Substitutions in a nanobody against a heavy-metal-associated domain

The target is the heavy-metal-associated domain-containing protein from a Spirochaetales bacterium.

Target sequence: MAKVRSFYYLVDRLDCNIAADIRSALDTISGIESINMRLTENIIEVHSLRDVEEQLTIACIVAGTTLRTKVKKRDISV

Starting nanobody, numbered sequentially along the chain: EVQLVESGGGVVQPGGSLRLSCVASRIIYSLGFVAWYRQTPGNQRDWLATILGGGKSAYADSVKGRFTVSRDNAKNTVYLQMNSLRPEDTALYYCRDFSNDYWGQGTLVTVSS

This is the structural model for those sequences.
């Protein structure tokens, strides 16, 4: 049985409206357990069976922002 | 198992138009987060356009203004309207469902005089 992993993505700008658009796209994706939108950090945290970087790149374009890069948990400010 | 089926490809002259369709093989499978890609021999598949369940869409710069993605939720169908076609648009066109990462088999578009 595959295990859920945590993935962290840095975006250019993440406000409530952009986050809502991105969530609506990701909510359709099978294998995502949860999504945490860290607005002040411009981080999208995804708990999922697989990396969704490609899907998220496109979702960001639709929402009017840009995915910058995947980051590690240790790279995020406490 | 769900499969996506593309249709509407064919041969057209430069400046012509085609409309591609993408449907799921099972009627209860709802197409939500769908993208169109195209591929030429020896190259990777290139993203062209995406449409979400609510109708919001985005386009690659290479097709913006010429291609329009749309959906008909009653028919569970996603369309790609291709206008002002050019020889460089000749490719195998795929729809992709991101929900479960399904791909269609592709429909061939040939733009030649």
């Amino acid at each position: 049985m595959a295990k859920v992993r945590s993935f962290y993505y840095l975006v250019d700008r993440l406000d409530c409206n952009i986050a809502a658009d991105i969530r609506s796209a990701l909510d359709t994706i099978s294998g995502i357990e949860s999504i945490n939108m860290r607005l002040t950090e411009n981080i999208i945290e995804v708990h999922s069976l697989r990396d969704v970087e490609e899907q998220l790149t496109i979702a960001c374009i639709v929402a009017g922002t840009t995915l910058r890069t995947k980051v590690k948990k240790r790279d995020i400010s406490v | 198992e769900v499969q996506l089926v593309e249709s509407g490809g064919g041969v057209v002259q430069p400046g012509g138009s085609l409309r591609l369709s993408c449907v799921a093989s099972r009627i209860i499978y709802s197409l939500g987060f769908v993208a169109w890609y195209r591929q030429t021999p020896g190259n990777q598949r290139d993203w062209l356009a995406t449409i979400l369940g609510g109708g919001k869409s985005a386009y690659a710069d290479s097709v913006k203004g010429r291609f329009t993605v749309s959906r008909d939720n009653a028919k569970n169908t996603v369309y790609l309207q291709m206008n002002s076609l050019r020889p460089e648009d000749t490719a195998l066109y795929y729809c992709r469902d991101f929900s479960n990462d399904y791909w269609g088999q592709g429909t061939l578009v040939t733009v030649s005089s």

Every structure and outcome here reflects a computational prediction of the interface, and none comes from an experiment.

The first candidate makes the substitution S99N in the binder's CDR3 loop. Ser99 hydrogen-bonds to the side chain and backbone of target Thr28, and pairs backbone to backbone with target Ser30. Predicted affinity decreases. Asn99 packs against Thr28 and keeps its other bonds, but loses the one to the Thr28 backbone. The short serine side chain probably places its polar group better than the longer amide can.

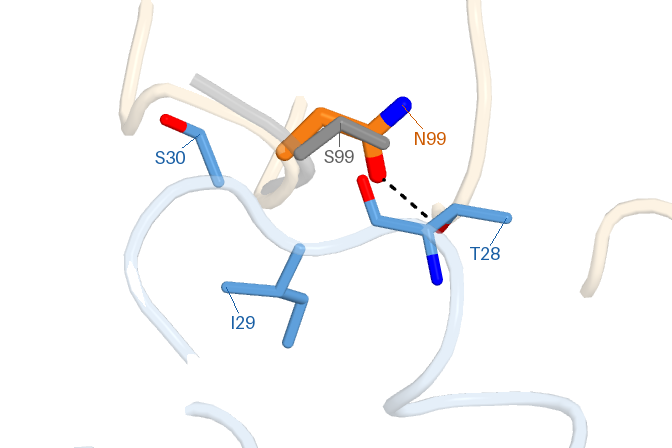
S99N beside target Thr28, Ile29 and Ser30, with the old side chain in gray, the new one in orange and target residues in blue. In every panel, a dashed line is a polar contact in that particular model; the discussion ignores those that don't recur across predictions.

The next candidate combines F33A, F98L and S99R. Phe33 in CDR1 lies against target Ala25, Ile29, Gln55, Ile58 and Ala59, Phe98 in CDR3 meets target Gln55 and Ile58, and Ser99 bonds to target Thr28 and Ser30. Together the substitutions are predicted to weaken binding sharply, and no reliable complex emerges. Alanine could leave a cavity where the ring sat, and arginine could crowd the serine's site, but the effects cannot be separated.

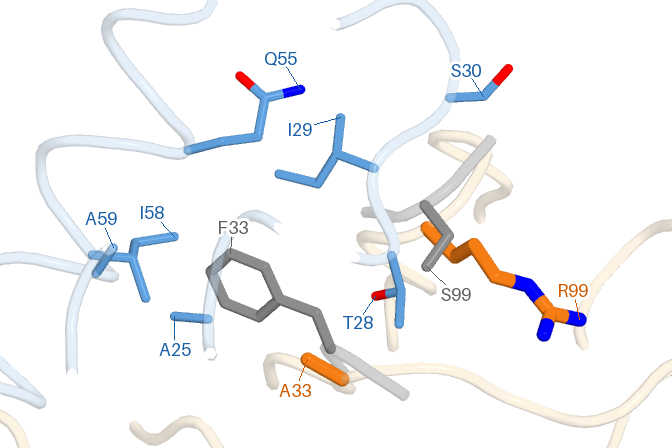
F33A and S99R with target Ala25, Thr28, Ile29, Ser30 and neighbors.

T50S, L52F and R96Y come next. In CDR2, Thr50 rests on target Ile58 and Val62, and Leu52 on target Ala25 and Val62. Arg96 in CDR3 forms a salt bridge with target Glu54. Predicted affinity decreases. Phe52 gains contact with target Asp21 and Ala59, but Ser50 only grazes its partners and Tyr96 makes no lasting contact. Binder Phe33 also slips off target Ile29 and Gln55. Losing a charge pair and threonine's methyl group plausibly outweighs what the new ring adds.

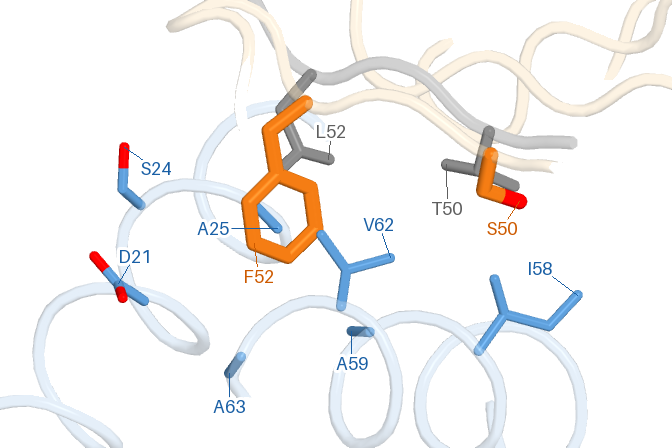
L52F and T50S near target Asp21, Ala25, Ile58, Ala59 and Val62.

Another candidate carries L52N, A58T and N100T. Leu52 touches target Ala25 and Val62, Ala58 in CDR2 sits against target Ile61 and Val62, and Asn100 in CDR3 hydrogen-bonds to target Ser30. The result is a large decrease in predicted affinity, with no dependable binding geometry. Polar groups at 52 and 58 may be poor partners for this nonpolar surface.

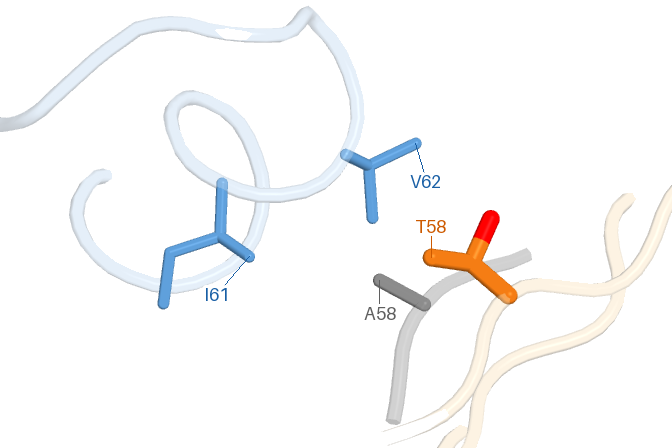
A58T next to target Ile61 and Val62.

L52N is then paired with K56N. Beside Leu52 and its nonpolar contacts, Lys56 in CDR2 lies along target Val62 and forms a salt bridge with target Asp21. Predicted affinity decreases steeply, and the binder's placement becomes uncertain. Asparagine offers neither leucine's hydrophobic surface nor lysine's reach and charge, so either substitution could be responsible.

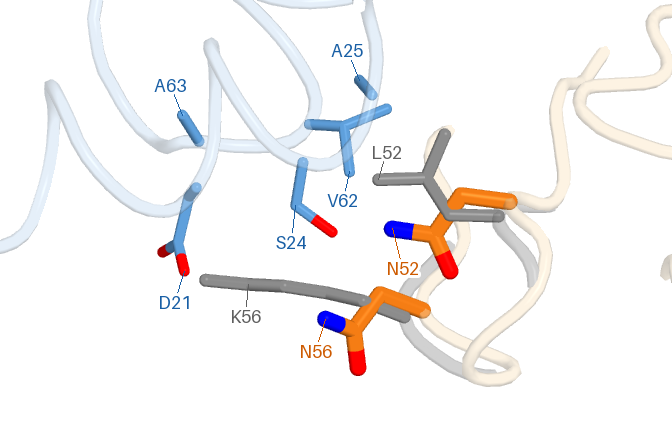
L52N and K56N near target Asp21, Ala25 and Val62.

The following candidate introduces G53R, G54N and F98L. Neither CDR2 glycine makes steady contact with the target, while Phe98 packs against target Gln55 and Ile58. This set is predicted to strengthen binding and becomes the working design. Arg53 leans on target Thr28, Asn54 hydrogen-bonds to target Asp21, and Leu98 retains Ile58. Binder Phe33 and Leu52 give up some packing, while Ser99 gains contacts with target Ile29 and Arg50. Giving the glycine positions side chains that reach the target is a likely benefit, though no substitution is tested alone.

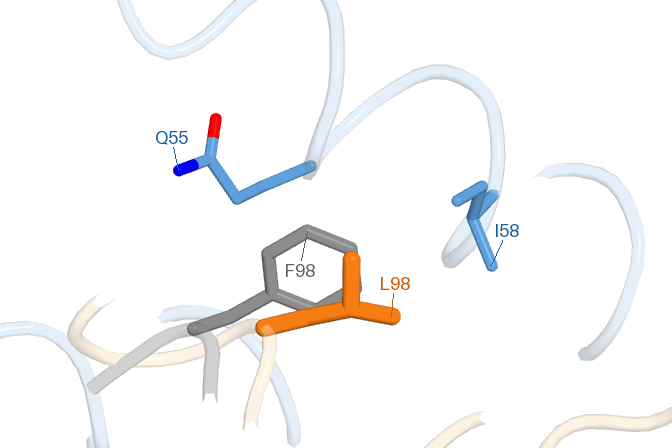
F98L beside target Gln55 and Ile58.

G32F changes a CDR1 glycine that only brushes target Thr28. Predicted affinity increases, and Phe32 joins the working design. The ring packs against Thr28, while binder Phe33 regains target Ala59 and Ser99 recovers its bond to the Thr28 backbone. Threonine has a methyl group as well as a hydroxyl, and covering that nonpolar part probably accounts for some of the gain.

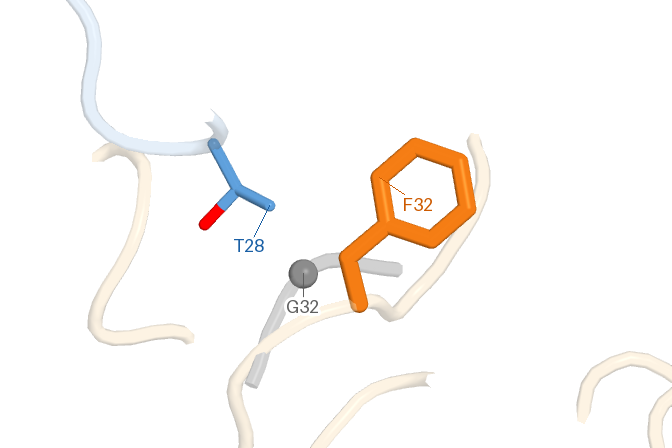
G32F beside target Thr28.

T50S, S57G and L98I are tried together. Thr50 contacts target Ile58 and Val62, Ser57 in CDR2 skims target Val62, and Leu98 in this model meets target Gln55 and Ile58. The candidate is predicted to weaken binding. Ile98 and Gly57 keep much the same contacts, but Ser50 hardly reaches the target, and framework residue Trp47 loses its packing on target Ile58 and Ile61. The missing methyl at 50 may loosen this whole hydrophobic cluster.

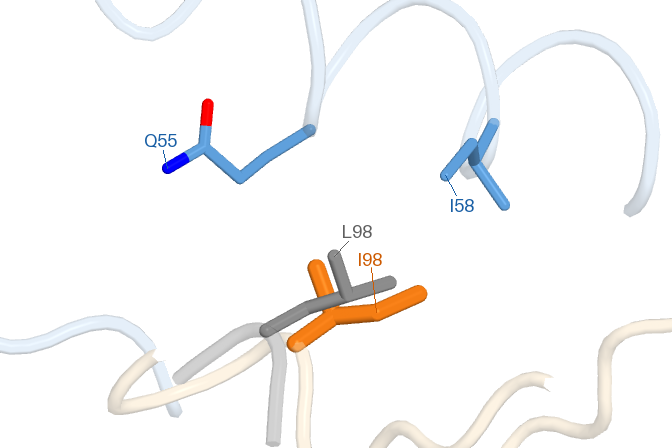
L98I with target Gln55 and Ile58.

Next come K56Y, A58I and S99L. Lys56 pairs with target Asp21 and touches target Val62, Ala58 faces target Ile61 and Val62, and Ser99 bonds to target Thr28 and Ser30. Predicted affinity decreases greatly, leaving no trustworthy arrangement to inspect. The substitutions remove a charge and a hydrogen-bonding hydroxyl while adding bulk, and any of these could disrupt the fit.

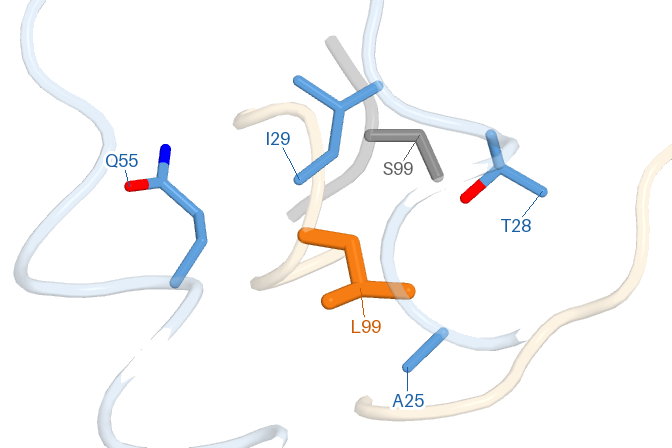
S99L among target Ala25, Thr28, Ile29 and Gln55.

F32Y, L98V and S99L form another candidate. Phe32 covers target Thr28, Leu98 meets target Gln55 and Ile58, and Ser99 holds target Thr28 and Ser30. These are predicted to weaken binding severely, and the complex cannot be modelled with confidence. S99L is shared with the previous candidate, which casts suspicion on losing the serine hydroxyl without proving it the cause.

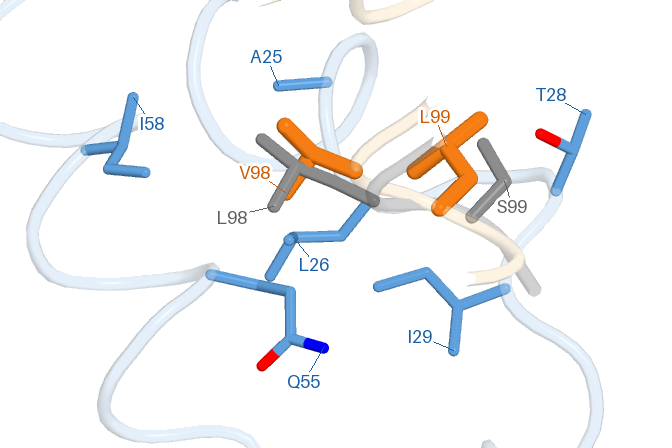
S99L and L98V near target Thr28, Ile29, Gln55 and Ile58.

F32Y is also combined with T50W, altering the ring on target Thr28 and the small residue against target Ile58 and Val62. A large decrease in predicted affinity follows, with no convincing docked structure. Tryptophan may simply be too big for the space threonine fills. Tyr32 never appears alone, so its extra hydroxyl could also contribute.

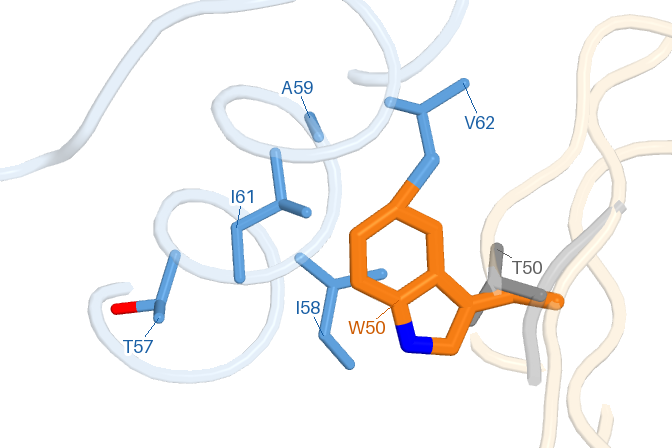
T50W near target Ile58, Ile61 and Val62.

A58G and Y59E alter adjacent CDR2 residues. Ala58 touches target Ile61 and Val62, whereas Tyr59 has no stable target contact. Predicted affinity increases, and both substitutions enter the working design. Gly58 only grazes Val62 and Glu59 stays clear of the target, so their own contacts do not explain the gain. Elsewhere, binder Leu52 picks up target Asp21, and the Arg53 and Asn54 contacts with target Thr28 and Asp21, absent from the preceding working model, return. The loop may be settling into a better position.

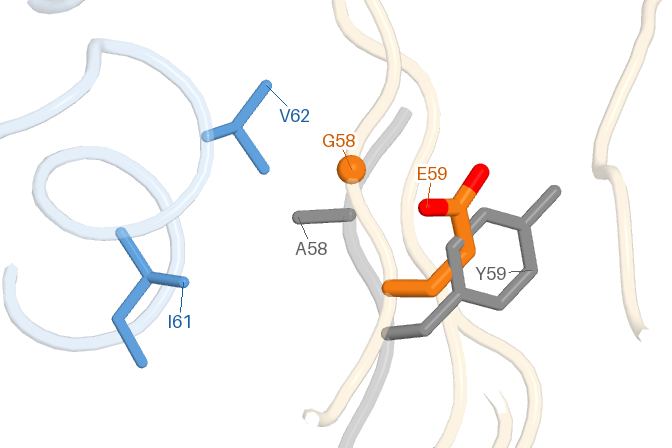
A58G and Y59E with target Ile61 and Val62.

The next candidate brings F33W, R53T and S99A. Phe33 now lies against target Ala25, Ile29 and Gln55, Arg53 against target Thr28, and Ser99 bonds to target Thr28 and Ser30. The combination is predicted to weaken binding. Trp33 adds target Ala59 and Thr53 bonds to the backbone of target Ser24, but binder Asn54 loses Ser24. Ala99 trades the bonds with Thr28 and Ser30 for a backbone bond to target Arg50. The new contacts apparently fail to make up for the lost polar ones.

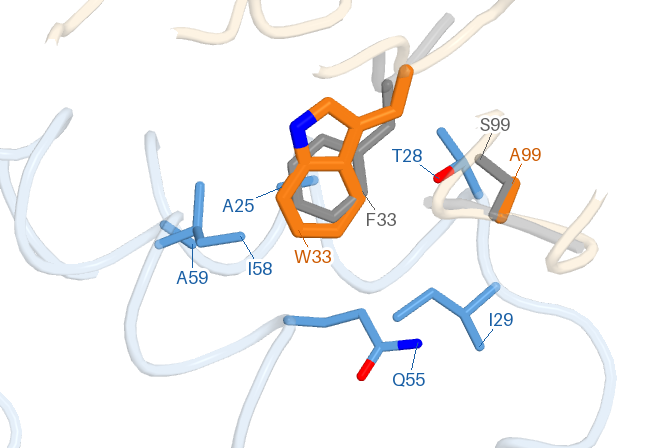
F33W and S99A among target Ala25, Thr28, Ile29, Gln55 and Ala59.

F33H, R53Y and N54H follow. Phe33 occupies its site by target Ala25, Ile29 and Gln55, Arg53 rests on target Thr28, and Asn54 hydrogen-bonds to target Asp21 and, through a backbone group, Ser24. Predicted affinity decreases markedly, and no clear binding mode remains. A polar histidine may suit the Phe33 site poorly, and rings at 53 and 54 could disturb CDR2.

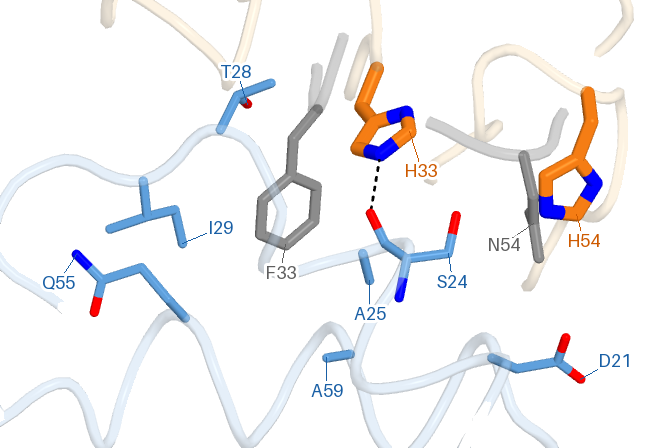
F33H and N54H near target Asp21, Ser24, Ala25, Ile29 and Gln55.

F32V and T50S shrink the residues that touch target Thr28 and target Ile58 and Val62, respectively. Predicted affinity decreases. Val32 still packs on Thr28, but Ser50 makes only glancing contact. Binder Phe33 and Leu52 gain some packing, while Arg53 leaves target Thr28 and Asn54 leaves target Ser24. The repeated loss of contact by Ser50 suggests that threonine's methyl matters, although valine may share the blame.

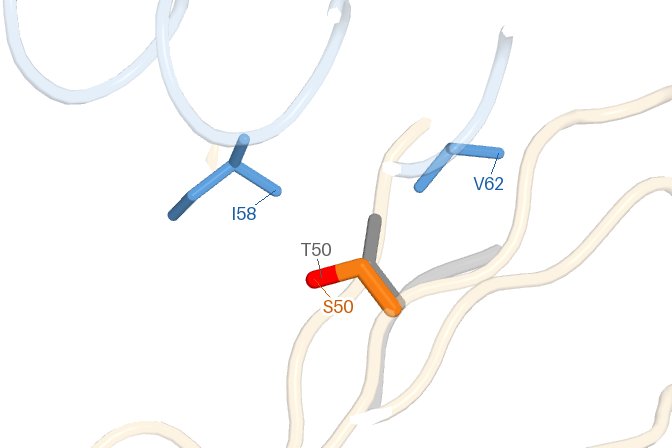
T50S beside target Ile58 and Val62.

F32L alone replaces the ring lying on target Thr28. Predicted affinity is essentially unchanged, and the working design keeps Phe32. Leu32 packs on the same threonine, which suggests that this position needs a sizeable nonpolar side chain, aromatic or not.

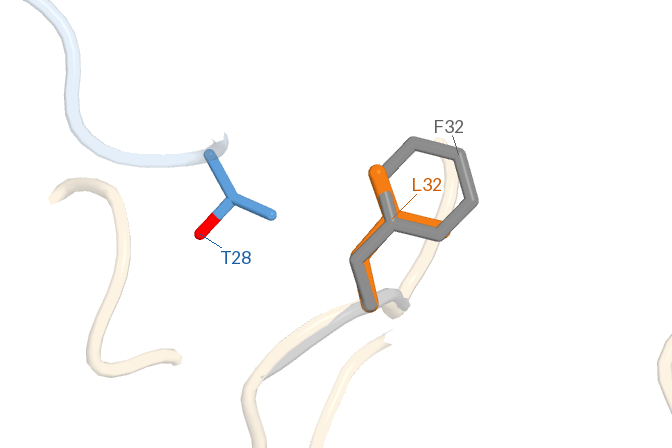
F32L beside target Thr28.

F33L is paired with T50S. Phe33 contacts target Ala25, Ile29 and Gln55, and Thr50 contacts target Ile58 and Val62. The pair is predicted to weaken binding substantially. Both new side chains only skim the target, and binder Leu52, Arg53 and Asn54 lose their contacts with target Asp21 or Thr28. The drop exceeds those of the other T50S candidates, hinting that leucine cannot stand in for the ring at 33.

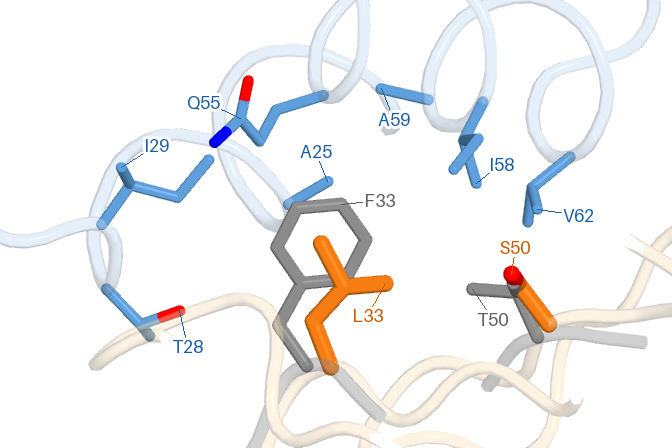
F33L and T50S among target Ala25, Thr28, Ile29, Ile58 and Val62.

The best design overall carries G32F, G53R, G54N, A58G, Y59E and F98L. Its interface is confidently modelled, and its predicted affinity is far higher than that of the starting nanobody.

Final sequence: EVQLVESGGGVVQPGGSLRLSCVASRIIYSLFFVAWYRQTPGNQRDWLATILRNGKSGEADSVKGRFTVSRDNAKNTVYLQMNSLRPEDTALYYCRDLSNDYWGQGTLVTVSS

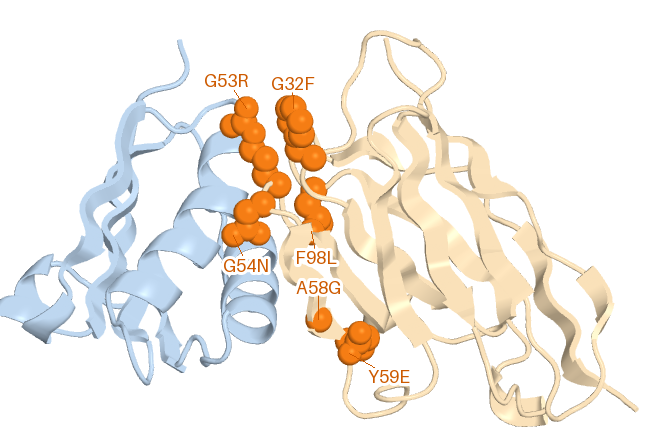
The final complex, with the target in pale blue, the binder in pale orange and side chains that differ from the start as orange spheres.

Against this target, the predictions favor a close nonpolar fit over its helical surface. Binder Phe33 covers target Ala25, Ile29 and Gln55, while Trp47, Thr50, Leu52 and Leu98 together cover target Ile58, Ile61 and Val62. Target Thr28 is best served by phenylalanine or leucine at binder position 32, with Arg53 alongside and the small Ser99 supplying hydrogen bonds. The favored polar partners are binder Asn54 and Lys56 for target Asp21, Arg96 and framework Tyr37 for target Glu54, and Ser99 and Asn100 for target Ser30.

The predictions argue against replacing Ser99 or Phe33, shrinking or greatly enlarging Thr50, putting asparagine at 52, enlarging position 58, or removing either salt bridge. Apart from S99N, these warnings rest on combined substitutions, so they are less certain individually.